# Mutating a minibinder against an Enterococcaceae acetyltransferase

The target was [ribosomal protein bS18]-alanine N-acetyltransferase from Enterococcaceae.

Target sequence: MRLVNECFFTSEKLANFLFTLSNESYTFGSPWSKEQFKIDIGSEQSGYLILEEEKVVAYLCYHQFLDEMEIFNFAISPQAKRKGYGNFLLNRLNQLALAEQVEQIILEVRLSNKAAQELYLKNGFEIVSSRKNYYIKPCEDALVMIKKREARTKE

Starting binder: MDLFDSVENEEERELLEYIYDLVTSDDPELREEAAEYLKEYFDEVSPESKKEMRELYKIYWYQQMKRYNPEFYERISRRYGLV

Predicted complex (target, then binder):
Amino acid sequence: MRLVNECFFTSEKLANFLFTLSNESYTFGSPWSKEQFKIDIGSEQSGYLILEEEKVVAYLCYHQFLDEMEIFNFAISPQAKRKGYGNFLLNRLNQLALAEQVEQIILEVRLSNKAAQELYLKNGFEIVSSRKNYYIKPCEDALVMIKKREARTKE
Amino acid sequence: MDLFDSVENEEERELLEYIYDLVTSDDPELREEAAEYLKEYFDEVSPESKKEMRELYKIYWYQQMKRYNPEFYERISRRYGLV
């Protein structure tokens, strides 16, 4: 297993890998098309943390705006689940957030996606609100979850 | 429109309103100028204004996505009242 970024691939190849992985991993299929992944990979504010064994088995897509990061897509191959890859990727994102002095990491997650919610809770995210009918294919509420930078204590 | 009434500092409200006008412009050069103002002033403003600046920077980014990802833009626009 190795951690790589988007530079290990052409944008076309990476978009294909991420779409295929997401389509098999998300309950309702990939949230983005191949073209949407391709455009986002070229975006200045985006970043990708990618786990590769013999093939891409997990990834986390985020954006950074000023002092905030937002997770947009996060998928683990069904065959690679329960290997700790979700925790590994979230820990690496947190390390990047600390290095960039990011104040919070934010995400939306389907109300029905209990596995992802549990993973985020284990990693220090808290539920802070919900958005009614936020998702539309199918229609479903979202939970908004935030991991704040820990308050600096006197040392 | 009184988008920034929660911000008590009048000078910061005026700055936020100015950036909002730039970031919602149809002119891409004005939208880029908005992003530059956000980066320049972010560290100088109150916590209340920083919160609003994060939302304004998301508007900037979502304008870019409108060109490439209209379904995603529509969903996010409902979240921030962009349409």

All structures and binding effects here were computed, and none was measured.

## Step 1: K58R/N69F

The binder's Lys58, in helix 3, formed salt bridges with target Glu68 and Glu70, while its loop residue Asn69 hydrogen-bonded to target Gln36. Where K58R/N69F was made, predicted affinity climbed.

Arg58 kept the salt bridges and added contact with target Phe65, and Phe69 lay against target Trp32 and Gln36. Extra buried surface at either site could explain the gain. This variant became the template, the best design so far and the base for further mutations.

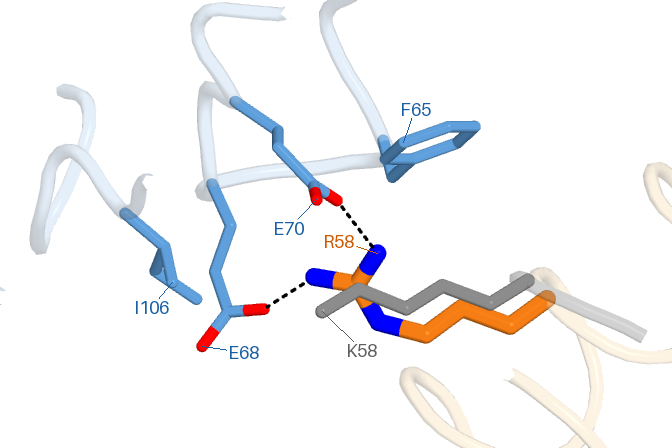
K58R beside target Phe65, Glu68 and Glu70, with the old side chain gray, the new one orange and target residues blue. Throughout, dashed lines are the polar contacts of just the one model drawn; the description keeps to bonds found in a majority of the models.

## Step 2: W61Y

Trp61, in the binder's helix 3, rested on target Gln45, His63, Phe65 and Phe72. The prediction for W61Y against this target was favorable.

Tyr61 gave up target Phe72 but kept the other neighbors and hydrogen-bonded to Asp40, Ser43 and Ser46. The smaller ring probably fitted this partly polar site more comfortably. W61Y joined the template.

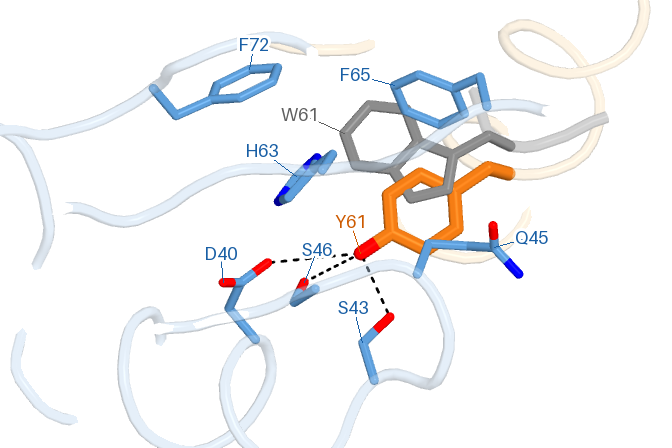
W61Y among target Asp40, Ser43, Gln45, Ser46, His63 and Phe65.

## Step 3: A35Y

Ala35, in the binder's helix 2, had no lasting contact with the target. In the presence of A35Y, predicted binding appeared diminished.

The tyrosine only grazed target Glu44 and Gln45, which does not explain the loss. The template stayed as it was.

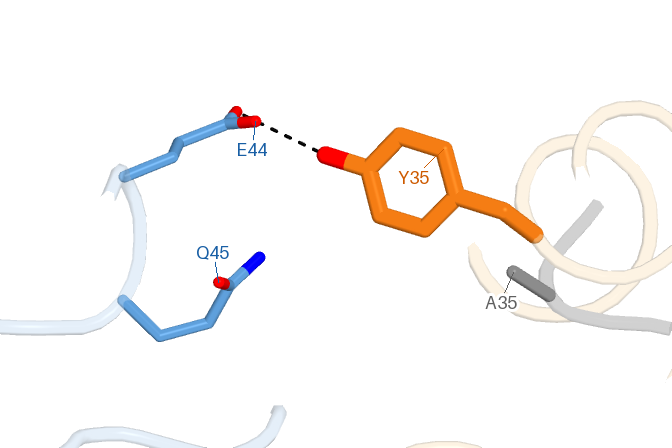
A35Y near target Glu44 and Gln45.

## Step 4: F42W/Y62W

The binder's Phe42, in helix 2, sat against target loop residues Leu66 and Asp67. Its Tyr62, in helix 3, touched target Phe65 and Phe72. Relative to the template, F42W/Y62W was predicted to be about neutral for binding.

Trp42 kept the same partners, while Trp62 traded target Phe65 for His63. Both sites seemed to accept a bigger ring without benefit, although opposing effects could have canceled. Neither mutation was kept.

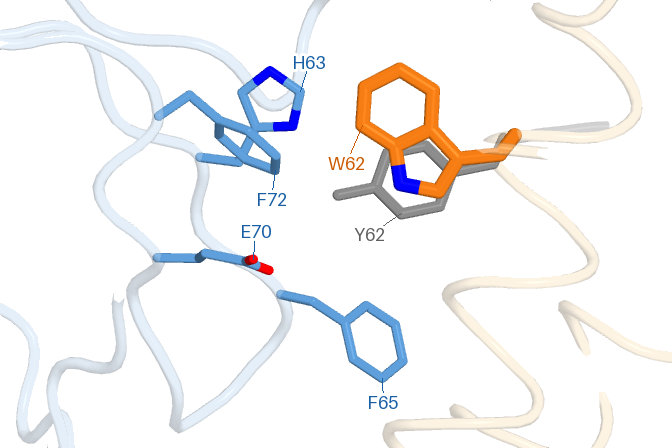
Y62W with target His63, Phe65, Glu70 and Phe72.

## Step 5: R58N/R79Q

Binder Arg58 paired with target Glu68 and Glu70 and leaned on Phe65. Arg79, in helix 4, had no steady partner in this template. For the R58N/R79Q variant, the computed strength of binding shrank sharply.

Asn58 lost the salt bridges and hardly reached target Phe65, Gln79 touched target Arg131, and the binder shifted. Removing a long, positive side chain from the glutamates was the likelier cause. The pair was dropped.

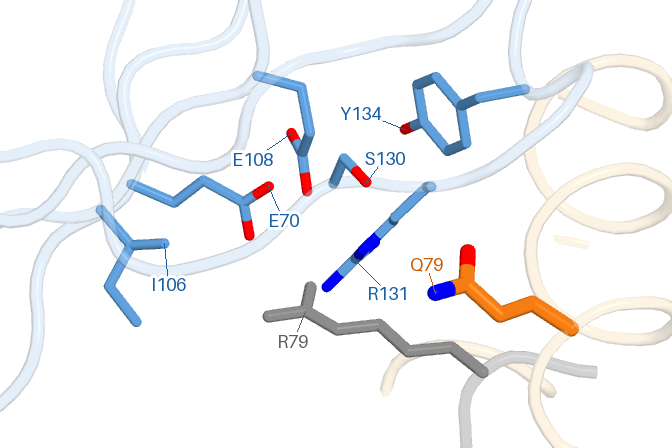
R79Q with target Glu70, Glu108, Arg131 and Tyr134.

## Step 6: Y68E/R75Q

The binder's Tyr68, at the end of helix 3, touched target Ile39 and made a backbone hydrogen bond to Gln36. Its Arg75, in helix 4, lay on target Tyr134 and hydrogen-bonded to it. Honestly, the Y68E/R75Q mutant looked like a big step backward in the prediction.

Both replacements kept similar contacts, so these explain little. Making the binder more negative next to an acidic surface may have hurt, as may losing the ring over target Ile39. The template was unchanged.

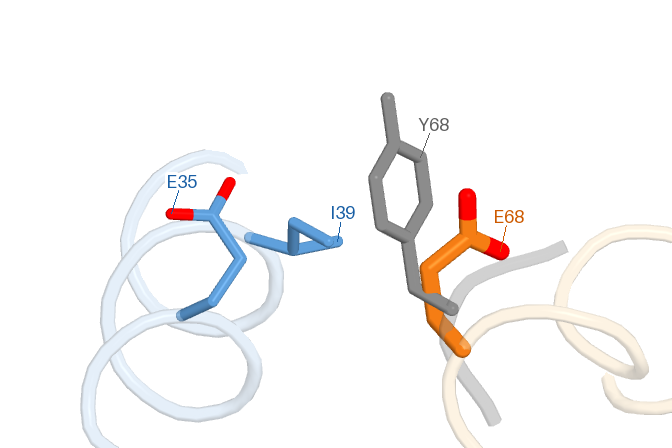
Y68E beside target Glu35 and Ile39.

## Step 7: F42G/F69H

Binder Phe42 covered target Leu66 and Asp67, and binder Phe69 met target Trp32, Gln36 and Asp40. Where F42G/F69H was made, modelled affinity fell steeply.

Gly42 scarcely touched target Leu66, His69 lost Asp40, and the binder moved. Glycine removes a hydrophobic contact and tends to destabilize helices, while histidine is more polar than phenylalanine, so either could have contributed. Both were discarded.

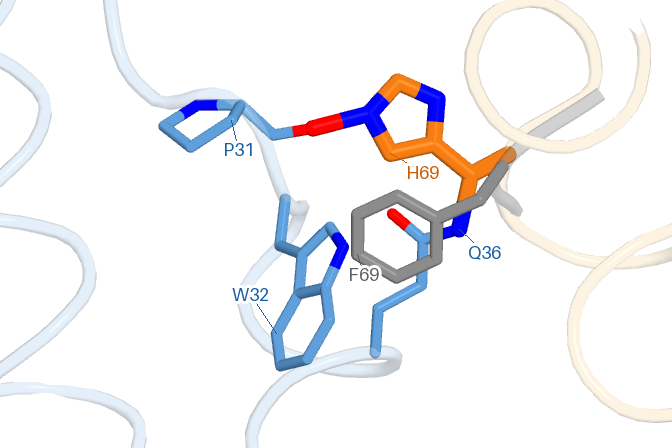
F69H near target Pro31, Trp32 and Gln36, with the old binder laid onto the new pose.

## Step 8: F42W/Y57M/R58F/Y62E

Binder Phe42 lay on target Leu66 and Asp67. In helix 3, Tyr57 hydrogen-bonded to target Gln45 and touched Phe65 and Leu66, Arg58 held the target's glutamates, and Tyr62 met target Phe65 and Phe72. The prediction for F42W/Y57M/R58F/Y62E was strongly unfavorable.

No reliable binding pose emerged, leaving no new contacts to read. Removing the charge at 58 and putting an acid against the target's aromatic rings were plausible causes, though neither was isolated. Nothing was carried forward.

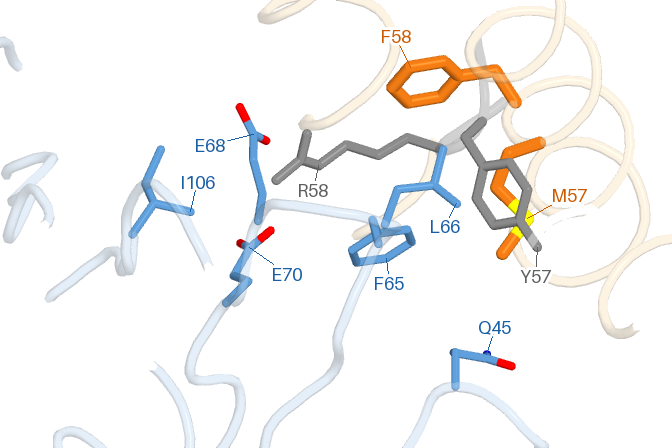
Y57M and R58F with target Gln45, Phe65, Leu66, Glu68 and Glu70.

## Step 9: Y57A/F69Y

Binder Tyr57 reached target Gln45, Phe65 and Leu66, while binder Phe69 touched Trp32, Gln36 and Asp40. With Y57A/F69Y present, predicted binding appeared diminished.

Ala57 still met target Phe65 and Leu66 but lost Gln45, and Tyr69 retained only Trp32. Thinner packing at either position may have been responsible. The template stood.

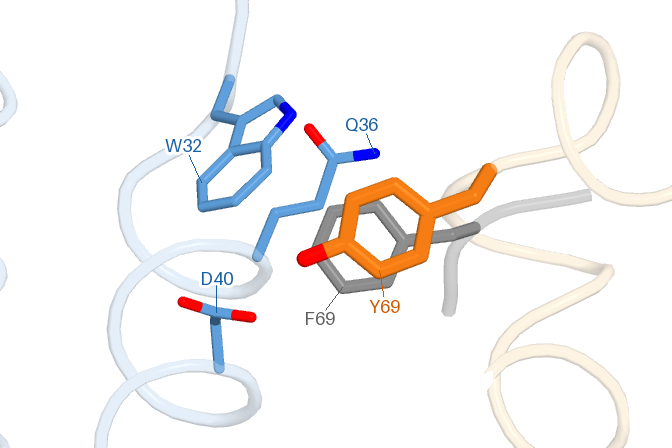
F69Y beside target Trp32, Gln36 and Asp40.

## Step 10: F42I/Y68M

The binder's Phe42 rested on target Leu66 and Asp67, and its Tyr68 on target Ile39, with a backbone bond to Gln36. Compared with the template, F42I/Y68M was predicted to be very detrimental to binding.

The binder could not be placed with confidence. Both replacements were hydrophobic, which suggested that ring size or shape mattered at one site or both. Neither was retained.

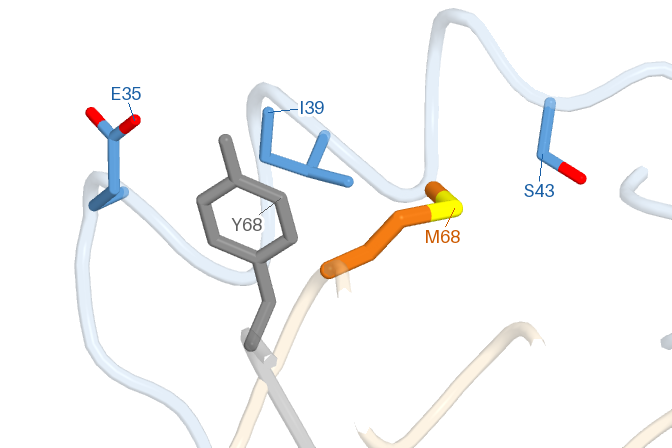
Y68M near target Glu35, Ile39 and Ser43, with the variant laid onto the earlier design's pose.

## Step 11: R58H/E71S

Binder Arg58 bridged target Glu68 and Glu70, whereas Glu71, in helix 4, only brushed target Gln36. For the R58H/E71S variant, the expected strength of binding shrank greatly.

His58 kept target Phe65 but offered a hydrogen bond to Glu68 in place of the salt bridges. Ser71 had no steady contact, and the binder repositioned. Histidine is short and mostly uncharged, so this again pointed toward a need for positive charge at 58. The template was kept.

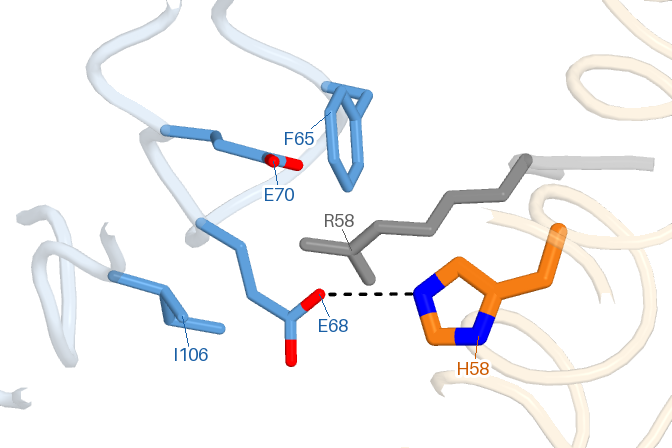
R58H facing target Phe65, Glu68 and Glu70.

## Step 12: F42S/F69D/E71M/F72Y

Binder Phe42 touched target Leu66 and Asp67, and Phe69 touched Trp32, Gln36 and Asp40. In helix 4, Glu71 skimmed target Gln36 and the binder's Phe72 met the target's own Phe72. Honestly, the F42S/F69D/E71M/F72Y mutant looked like a major setback in the modelling.

It produced no trustworthy pose. Swapping the rings at 42 and 69 for small polar groups, including an acid near target Asp40, probably cost too much. All four were dropped.

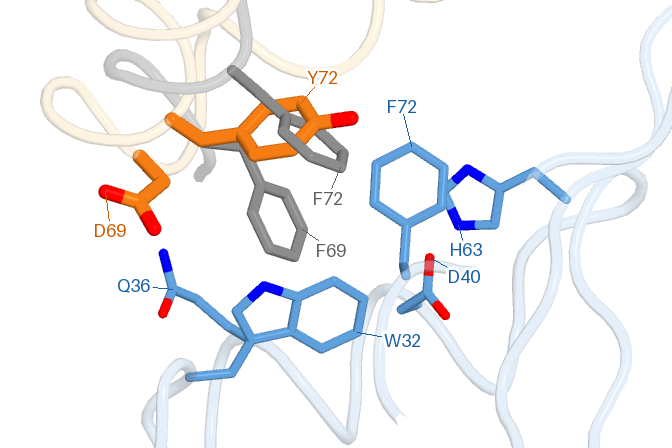
F69D and F72Y near target Trp32, Gln36, Asp40 and Phe72, with the variant laid onto the earlier design's pose.

## Step 13: A35Y/Y57M

Binder Ala35 had no steady partner, while Tyr57 bonded to target Gln45 and lay against Phe65 and Leu66. Where A35Y/Y57M was made, predicted affinity rose.

Tyr35 again just grazed target Glu44 and Gln45. Met57 gave up Gln45 but kept Phe65 and Leu66, and binder Tyr61 moved onto target Phe72. Since A35Y alone had hurt this same template, Y57M was the likely source of the gain, perhaps because a flexible chain let the helix settle. Both entered the template.

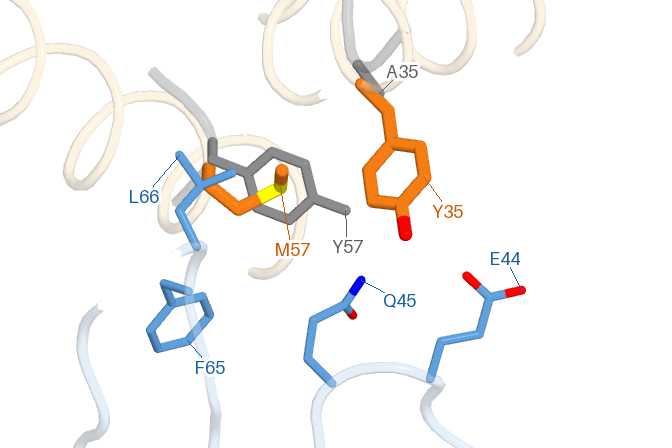
Y57M and A35Y with target Glu44, Gln45, Phe65 and Leu66.

## Step 14: Y35A/F42N/R58K/Y61W

Binder Tyr35 brushed target Glu44 and Gln45, Phe42 covered Leu66 and Asp67, and Arg58 paired with Glu68 and Glu70. Binder Tyr61 bonded to target Asp40 and touched His63, Phe65 and Phe72. The computed effect of Y35A/F42N/R58K/Y61W was unfavorable.

Ala35 lost contact, Asn42 kept only target Leu66, Lys58 lost the Glu70 bridge, and Trp61 lay on Glu44, Gln45 and Phe65. Reversing earlier gains while removing a ring could account for the decline, with no single culprit. The template remained.

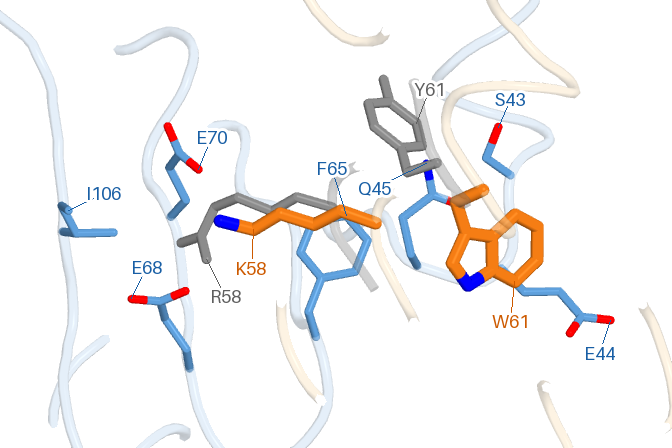
Y61W and R58K with target Glu44, Gln45, Phe65, Glu68 and Glu70.

## Step 15: K39I/Y61F/Y62F/F72K

Lys39, in the binder's helix 2, had no stable contact. Binder Tyr61 bonded to target Asp40 and met His63, Phe65 and Phe72, while Tyr62 barely reached target Glu70 and binder Phe72 barely reached target Phe72. In the presence of K39I/Y61F/Y62F/F72K, predicted binding appeared enhanced.

Phe61 settled on target Glu44, Gln45 and Phe65, and Phe62 took over His63 and Phe72 while also touching Phe65. Lys72 lay against target Phe72, and Ile39 skimmed Leu66. Shedding the hydroxyls may have let the rings share the aromatic patch better, and the bond to Asp40 was evidently dispensable. The four became part of the template together, so none can be credited alone.

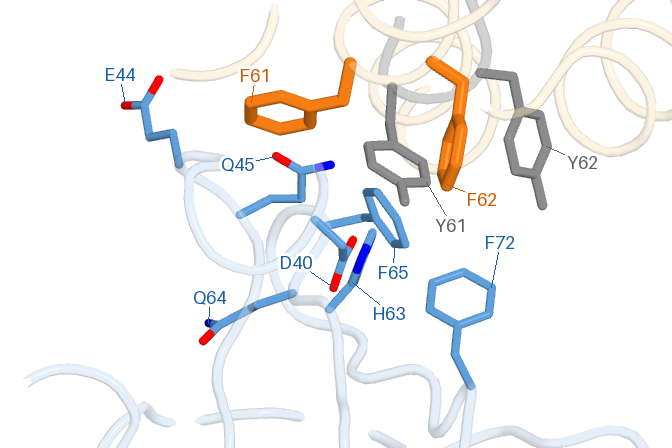
Y61F and Y62F with target Glu44, Gln45, His63, Phe65 and Phe72.

## Step 16: M53I/M65L

In the binder's helix 3, Met53 lightly touched target Leu66, and Met65 lay against target Ile39 and Ser43. Relative to the template, M53I/M65L was expected to be highly detrimental to binding.

Ile53 remained marginal, Leu65 only grazed target Ile39, Ser43 and Gln45, and the binder shifted. Shorter, branched leucine may have lacked methionine's reach, although M53I could also have contributed. Both methionines stayed.

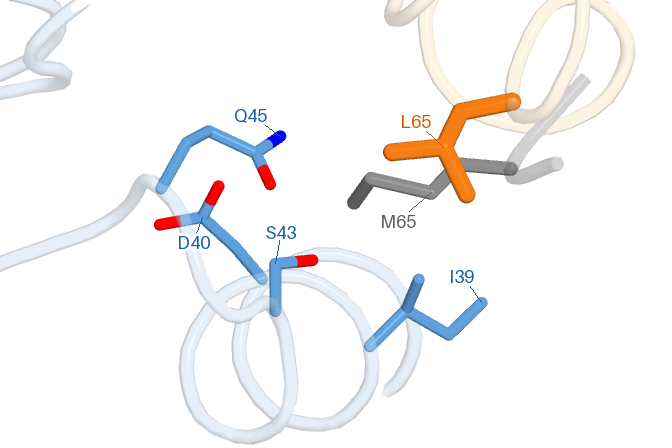
M65L near target Ile39, Asp40, Ser43 and Gln45.

## Step 17: F62Y/E71V

Binder Phe62 sat on target His63, Phe65 and Phe72, and binder Glu71 just reached target Ile136. For the F62Y/E71V variant, the modelled strength of binding shrank substantially.

Tyr62 kept those neighbors and added a hydrogen bond to His63. Val71 touched target Tyr134, and binder Lys72 gained salt bridges to Glu70 and Glu108 but approached positive Arg131. Meanwhile, binder Phe61, Met65 and Arg75 each lost some packing. The new polar contacts perhaps failed to repay that, and valine also suits helices poorly. The pair was rejected.

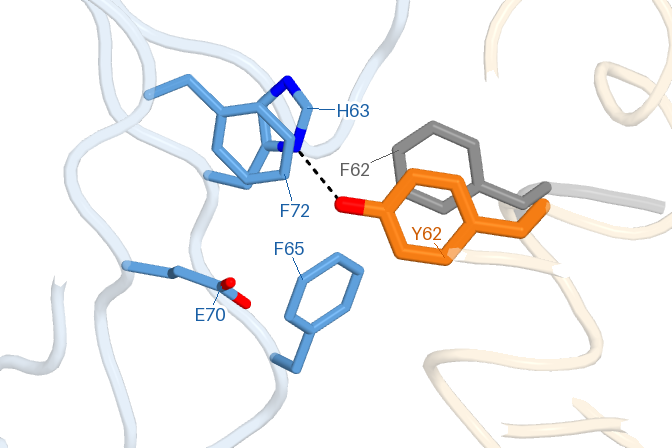
F62Y with target His63, Phe65, Glu70 and Phe72.

## Step 18: M65H

Binder Met65 spanned target Ile39 and Ser43. Honestly, the M65H mutant looked like a step backward in predicted binding.

His65 kept only target Ile39. Binder Phe61 and Arg75 lost packing against target Glu44 and Tyr134, while Lys72 again gained salt bridges. A rigid, polar ring probably followed this surface less well than methionine. The mutation was not kept.

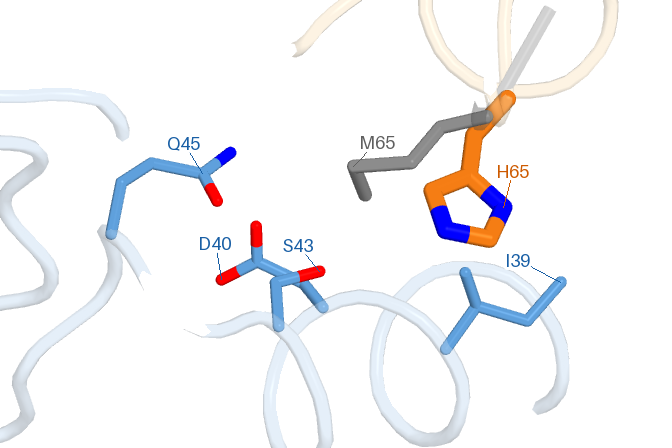
M65H beside target Ile39, Asp40, Ser43 and Gln45.

## The final design and what the target wants

The best design came from step 15 and carried A35Y/K39I/Y57M/K58R/W61F/Y62F/N69F/F72K. It was predicted to bind far better than the starting binder, with a confidently modelled interface.

Final binder: MDLFDSVENEEERELLEYIYDLVTSDDPELREEAYEYLIEYFDEVSPESKKEMRELMRIYFFQQMKRYFPEKYERISRRYGLV

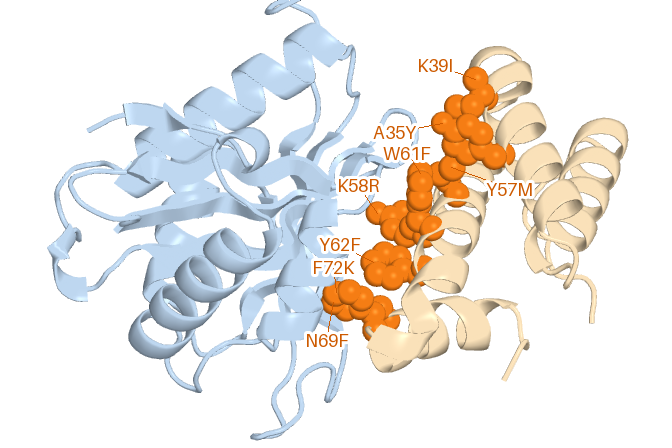
The whole final complex, with the target pale blue, the binder pale orange and side chains that differ from the start as orange spheres.

The predictions favored an interface carried by the binder's helix 3. Around target Phe65, they preferred flexible methionine at binder position 57 and phenylalanines at 61 and 62, the latter also covering target His63 and Phe72. Methionine at 65 suited target Ile39 and Ser43. Positive charge belonged opposite the acidic patch, with binder Arg58 reaching target Glu68 and Glu70, and the never-mutated Arg54 pairing with Asp67.

Around that core, the predictions favored aromatic rings at binder position 42 over target Leu66, at 68 over Ile39, and at 69 against Trp32, with Arg75 on target Tyr134. Most of these preferences came from combined mutations and remain inferences.

The changes to avoid were an uncharged residue at 58, loss of those outer rings, new acids facing the target, and histidine or probably leucine at 65. Extra hydrogen bonds and salt bridges did not reliably improve predicted binding when packing was lost.